# Tuning an antibody Fv against an HD domain-containing protein

The target is an HD domain-containing protein from Alphaproteobacteria, and the binder is an antibody Fv.

Target sequence: MADRQDHSGMAALSICEALLLAIKDRELLPEHEIVGVLHDAAAVHETAVGNNDEKDMHQAAAVLINKIIASGYRVRQ

Starting Fv: VH: QVQLVQSGAEVKKPGASVKVSCKAFGYTFDFRLMHWVRQAPGQGLEWVGWIHVRLNITRYAQKFQGRVTMTRDTSISTAYMELSRLRSDDTAVYYCARREYTPEGIYLSWGQGTMVTVSS VL: DIQMTQSPSSVSASVGDRVTIACQASQYISDFLNWYQQRPGKAPQLLIYKASSLESGVPSRFSGSGSGTDFTLTINSLQPEDFATYYCQQVLMTRLTFGGGTKLEIK

This is the structural model for those sequences.
Amino acid sequence: MADRQDHSGMAALSICEALLLAIKDRELLPEHEIVGVLHDAAAVHETAVGNNDEKDMHQAAAVLINKIIASGYRVRQ
Amino acid sequence: QVQLVQSGAEVKKPGASVKVSCKAFGYTFDFRLMHWVRQAPGQGLEWVGWIHVRLNITRYAQKFQGRVTMTRDTSISTAYMELSRLRSDDTAVYYCARREYTPEGIYLSWGQGTMVTVSS
Amino acid sequence: DIQMTQSPSSVSASVGDRVTIACQASQYISDFLNWYQQRPGKAPQLLIYKASSLESGVPSRFSGSGSGTDFTLTINSLQPEDFATYYCQQVLMTRLTFGGGTKLEIK
């Protein structure tokens, strides 16, 4: 559990959620294109290499991105 | 709709390099992966790798590590795949492909393919 | 990685026949399975998405079924234009993984 990463990560997620909802609500991109952008970002993490700690962090990031998609861009669950 | 147009056929000698281009026409080139897939004569489809265009991050199948380089030029919506130290078994059609996300589902849009022939 | 096993590797059939092609995933992929048709010298073309949904313009003689790990493509009344190679592809993971292909030949 990394405290400094928890704070920065919480802020980044809050910003991303607000932006994703704004993009969706203002119809700046069709929702299926938003899903594609997010899914392709998750792929970066799904295939990342590194030591066990780095791989665990990447897998957690991929899981979180997929949860964001499934939740309609709301992270809290 | 995304349309992918590839460079023309190439004939190369063993040991040379080839660089294939794939120009995208459509909406969201920058924020997506571009995949490269090849098909040797009479064989199935083999994934070579992808590039995340915006982030400039690449992933290659293990078989191609050290011989393939994927790049892009976002100003002209073009992705590139360069394969070096060519061997006769690199003879194949090379496709670029992009995952399309639509309200109906997920599928691939394909370039028309680029034949690369490696012969002595 | 998810492996896709496709069978048979080739099939000979006559016009009017019913042909069935199988595809098996090494892991659960729900209905994230597409079928492509590839004619000689052409790129693969989408035939069926989401395991069972026909792409626009695809004749109703094509059908897909299955969920989880076992999937089937069926052509109910084979036509001359259907002689091609067919590939399944999982679309759950972003790495592209294809079945080995099934070549459908006349006779």

The site is a helical stretch of the target from H32 to T47, where small residues such as G36, A43 and V44 lie among polar ones such as H39 and D40. All three heavy-chain CDR loops meet it, as does light-chain CDR-L3.

Numbering is sequential along each chain, and antibody residues are labelled heavy-chain or light-chain. Each variant is compared with its parent, the best design so far. All structures and binding effects described here are computed, not measured.

## CDR-H3 and CDR-H2 along the helix

Heavy-chain Y101T replaces a CDR-H3 tyrosine that lies against target V35, G36 and H39 and hydrogen-bonds to that histidine. The mutation probably impairs binding severely. No reliable pose emerges, but threonine seems too short to cover the surface that the ring spans.

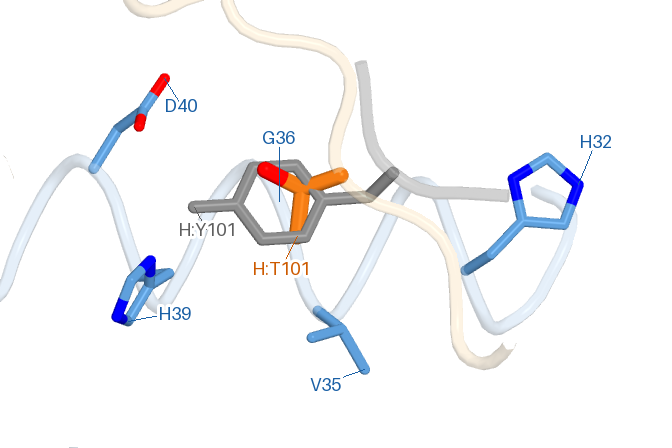
Heavy-chain Y101T overlaid on the parent's pose, with the old side chain gray, the new one orange, and target H32, V35, G36, H39 and D40 blue. Throughout, dashed lines are the polar contacts of just the one model drawn; a bond that most other predictions lack is treated as absent in the text.

Heavy-chain I57L alters a CDR-H2 residue that touches only target V44. Predicted affinity goes up, and this variant becomes the parent. In a shifted pose, leucine reaches target A43, V44 and T47, suggesting that its branching fits the patch better. The shift may also contribute: heavy-chain R32 gains a salt bridge to target E33, although contacts with target V37 and a backbone hydrogen bond from heavy-chain L33 to target D40 are lost.

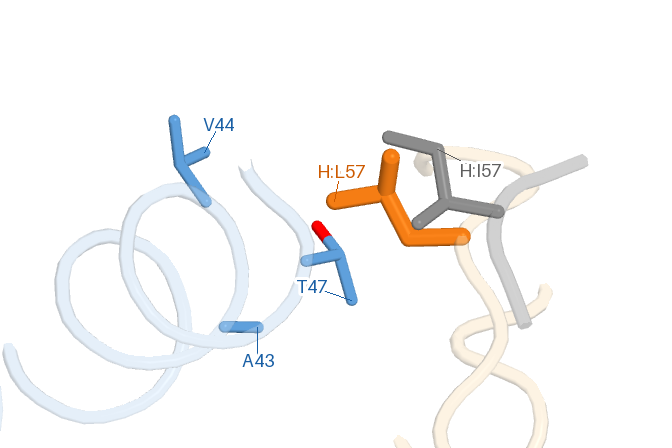
Heavy-chain I57L in the new pose, beside target A43, V44 and T47.

Heavy-chain L57Q puts an amide where leucine meets those three target residues. Relative to the parent, it probably binds far worse. The complex cannot be modelled with confidence, though a polar tip is plausibly a poor match for a patch rich in methyl groups.

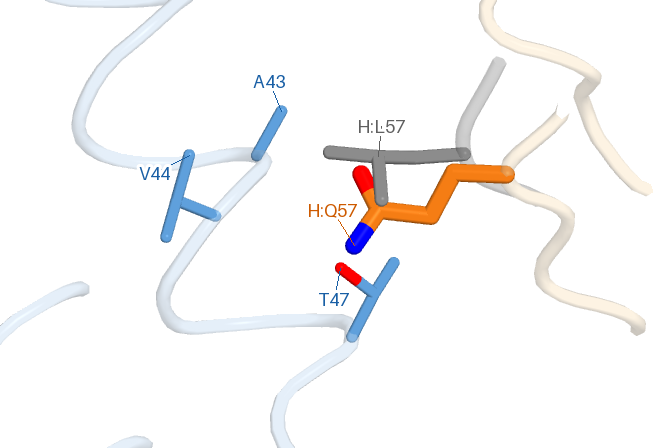
Heavy-chain L57Q overlaid on the parent's pose, with target A43, V44 and T47.

## CDR-L3 and CDR-H2 around the middle of the site

Light-chain L92V shortens a CDR-L3 leucine that rests on target N66, I69 and A70 while its backbone hydrogen-bonds to target H39. This presumably makes the Fv a far poorer binder than the parent. The variant has no dependable pose; valine may simply fall short of this second patch.

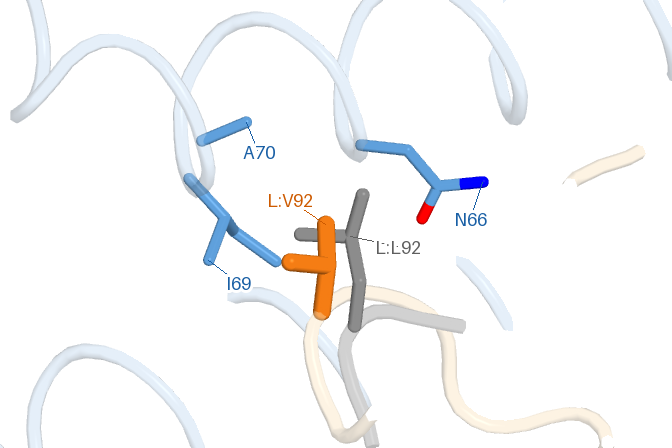
Light-chain L92V overlaid on the parent's pose, with target N66, I69 and A70.

Light-chain T94Y enlarges a threonine that touches target H39 and E46 and hydrogen-bonds to the glutamate. Of the two designs, the better predicted binder is the parent. Tyrosine contacts target H39 and A43 and hydrogen-bonds to D40, but leaves E46. Its new bonds apparently do not repay that loss and others at target H32 and V35.

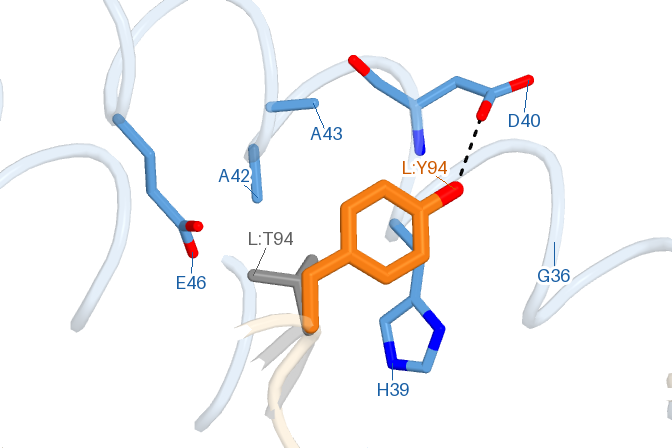
Light-chain T94Y among target G36, H39, D40, A42, A43 and E46.

Heavy-chain R54H changes a CDR-H2 arginine that has no lasting contact with the target. Modelling suggests that the Fv loses a great deal of affinity. No trustworthy pose results, and the parent's contacts do not explain the drop.

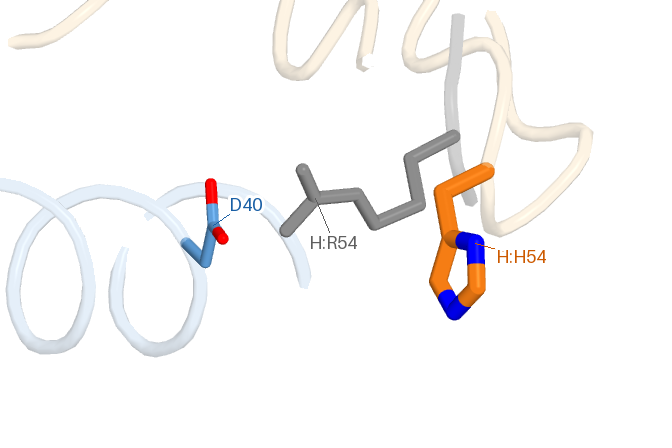
Heavy-chain R54H near target D40.

Light-chain T94G removes the side chain that meets target H39 and E46. This probably impairs binding. Glycine bonds to target E46 through its backbone, but the pose shifts and, despite some new contacts, heavy-chain R32 loses its salt bridge to target E33. Together with the tyrosine result, this suggests that threonine's modest bulk and hydroxyl help seat the loop.

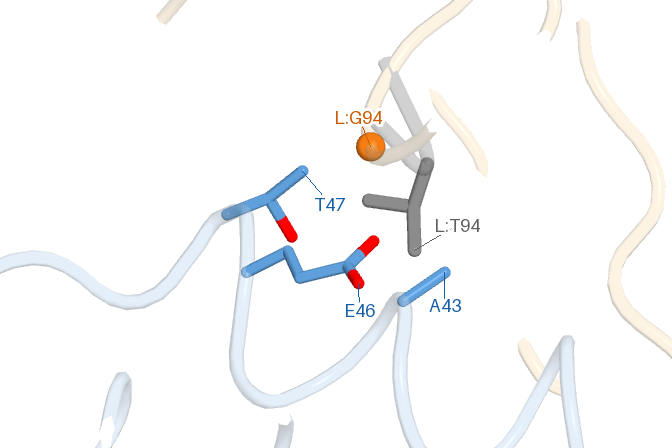
Light-chain T94G in the new pose, with target A43, E46 and T47.

Heavy-chain R54Y puts a large aromatic ring in place of the arginine, which still lacks a steady partner. Predicted affinity goes down. Tyrosine finds no partner either, and the pose moves: heavy-chain T28 and F31 gain contacts, while heavy-chain W50 leaves target A43 and T47 and heavy-chain H52 loses its hydrogen bond to target D40. The cost may therefore be indirect.

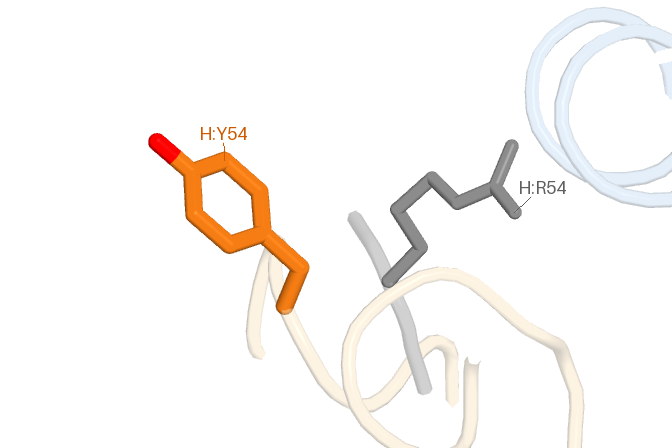
Heavy-chain R54Y in the new pose, with no target residue near enough to draw.

Heavy-chain L57M swaps the leucine on target A43, V44 and T47 for an unbranched hydrophobic residue. Relative to the parent, it probably binds much worse. Methionine keeps only target V44, and light-chain packing against target V35 and E46 is lost. Shape appears to matter here as well as hydrophobicity.

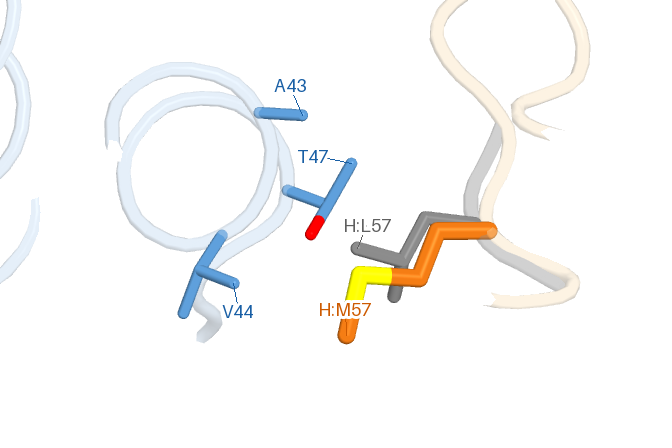
Heavy-chain L57M beside target A43, V44 and T47.

## CDR-L3 and CDR-H1 near target H39

Light-chain V91S changes a valine that only grazes target H39. It presumably makes the Fv a better binder than the parent, and it is carried forward. Serine grazes the same histidine, so the contacts offer no explanation. A smaller, polar residue might suit the loop's own conformation.

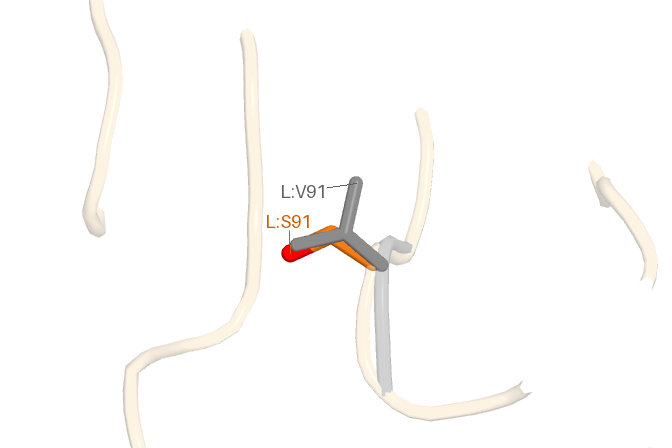
Light-chain V91S, with no target residue near enough to draw.

Light-chain L92M replaces the leucine that, in this parent, touches target I69 and A70 and keeps its backbone bond to target H39. The better predicted binder is the parent, by a wide margin. The variant cannot be placed reliably. Since both shorter valine and longer methionine fare badly, leucine's particular shape probably counts.

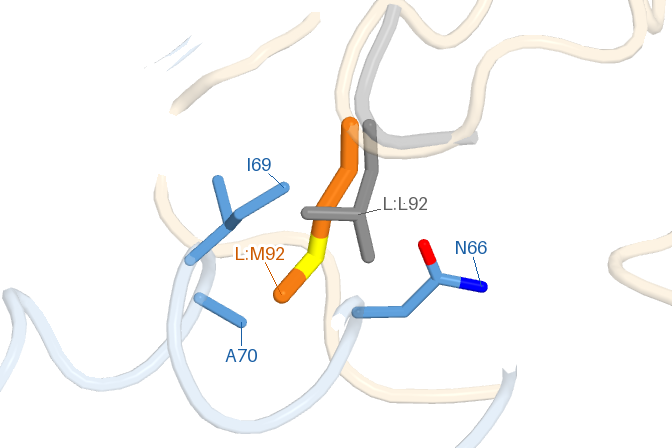
Light-chain L92M overlaid on the parent's pose, with target N66, I69 and A70.

Heavy-chain L33F enlarges a CDR-H1 leucine that now has no persistent target contact. Modelling suggests that the Fv gains affinity, and this variant becomes the parent. Phenylalanine reaches target H39 and A43, likely filling space that leucine leaves open beside the small alanine.

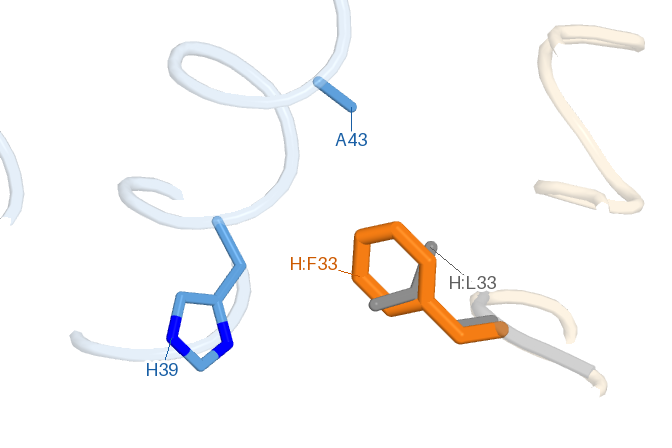
Heavy-chain L33F with target H39 and A43.

## Neighbouring positions in CDR-H1 and CDR-H2

Heavy-chain F31I replaces a ring that makes no steady contact in the current pose. It probably makes little difference to binding, and the parent stays. Isoleucine also stays clear of the target, so there seems to be little to gain or lose.

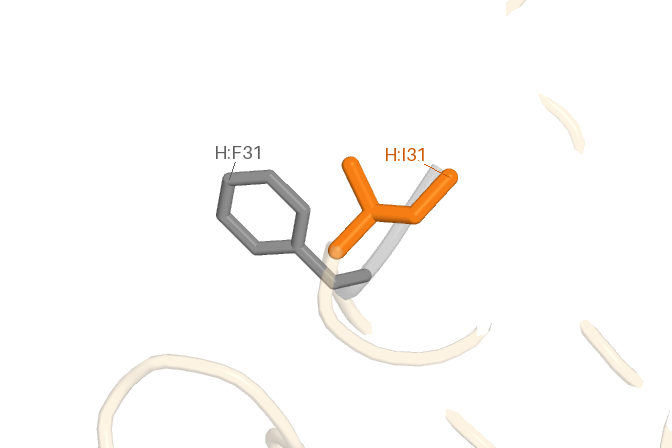
Heavy-chain F31I, with no target residue near enough to draw.

Heavy-chain R54H comes up again, now in a parent whose arginine forms a salt bridge with target D40. Predicted affinity stays about the same, and arginine is retained. Histidine makes no lasting contact, so losing the bridge seems to cost little. The contacts do not explain the contrast with the earlier result, though light-chain S91 and heavy-chain F33 may make the interface more tolerant.

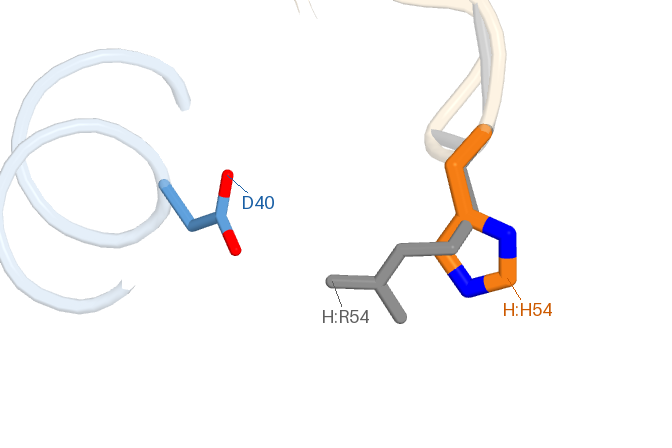
Heavy-chain R54H in this later parent, near target D40.

Heavy-chain T58K adds a positive charge at a residue that just brushes target T47. It probably binds about as well as the parent and is not kept. Lysine brushes the same residue, and its charge apparently finds no partner.

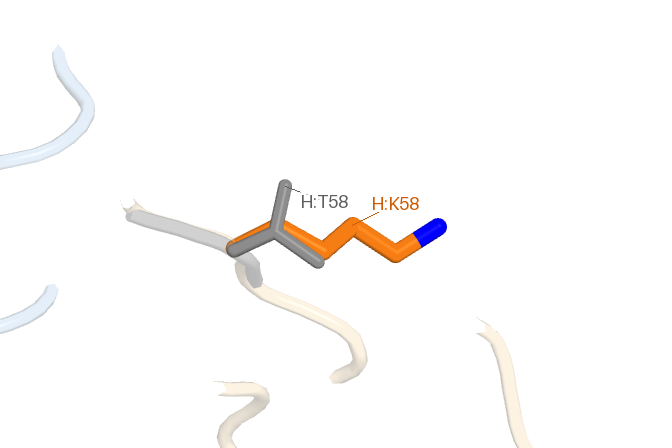
Heavy-chain T58K, with no target residue near enough to draw.

Heavy-chain W50V shrinks a tryptophan that lies over target A43 and T47. This presumably leaves the Fv inferior to the parent as a binder. Valine holds no steady contact, packing elsewhere against target H32, E46 and A70 is lost, and heavy-chain D30 approaches the like-charged target E33. The broad ring probably both covers the helix and steadies the wider interface.

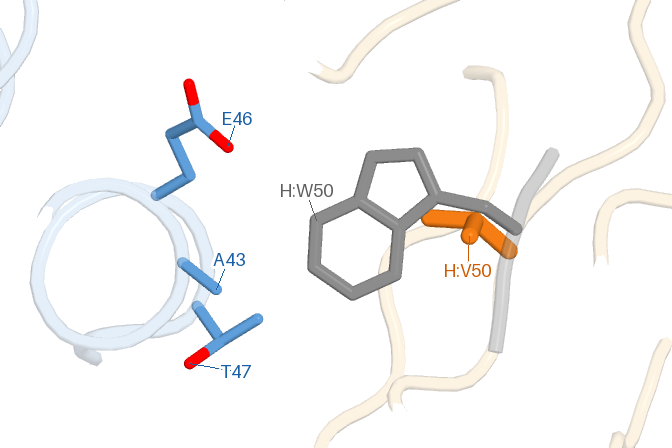
Heavy-chain W50V with target A43, E46 and T47.

## The interface as a whole

The best design carries heavy-chain I57L and L33F with light-chain V91S. It is predicted to bind far better than the starting Fv, and its interface is modelled with confidence.

Final Fv: VH: QVQLVQSGAEVKKPGASVKVSCKAFGYTFDFRFMHWVRQAPGQGLEWVGWIHVRLNLTRYAQKFQGRVTMTRDTSISTAYMELSRLRSDDTAVYYCARREYTPEGIYLSWGQGTMVTVSS VL: DIQMTQSPSSVSASVGDRVTIACQASQYISDFLNWYQQRPGKAPQLLIYKASSLESGVPSRFSGSGSGTDFTLTINSLQPEDFATYYCQQSLMTRLTFGGGTKLEIK

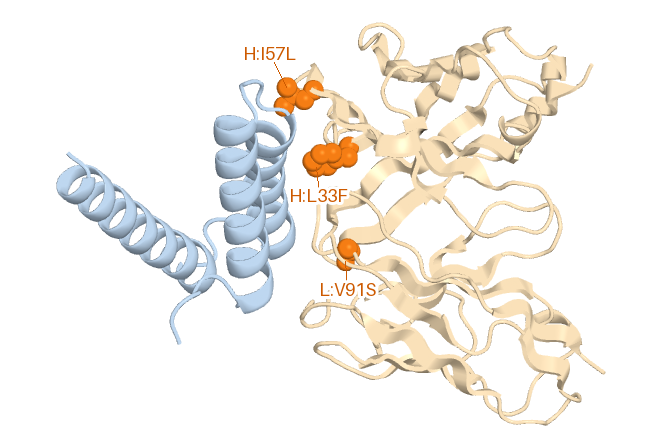
The final complex, with the target pale blue, the Fv pale orange, and the side chains changed from the start as orange spheres.

The predictions favor broad aromatic side chains over the small residues of the target helix: heavy-chain Y101 across target G36 and its neighbours, heavy-chain F33 at target H39 and A43, and heavy-chain W50 at target A43 and T47. They also favor leucine over every alternative tried at two positions, heavy-chain 57 against target A43, V44 and T47, and light-chain 92 against target I69 and A70.

Polar partners meet the target's acidic residues. Light-chain 94 does best as threonine, bonded to target E46. In the model, heavy-chain R32 pairs with target E33 and D40, heavy-chain H52 with target D40, and heavy-chain R59 with target E46, although no variant tests these three. Serine is preferred to valine at light-chain 91, and arginine is the safest choice at heavy-chain 54, where the effect of histidine depends on the parent.

Heavy-chain 31 and 58 tolerate the mutations tried. The predictions argue against shrinking the contacting aromatic rings, exchanging either leucine even for a similar hydrophobic residue, and making light-chain 94 much larger or smaller.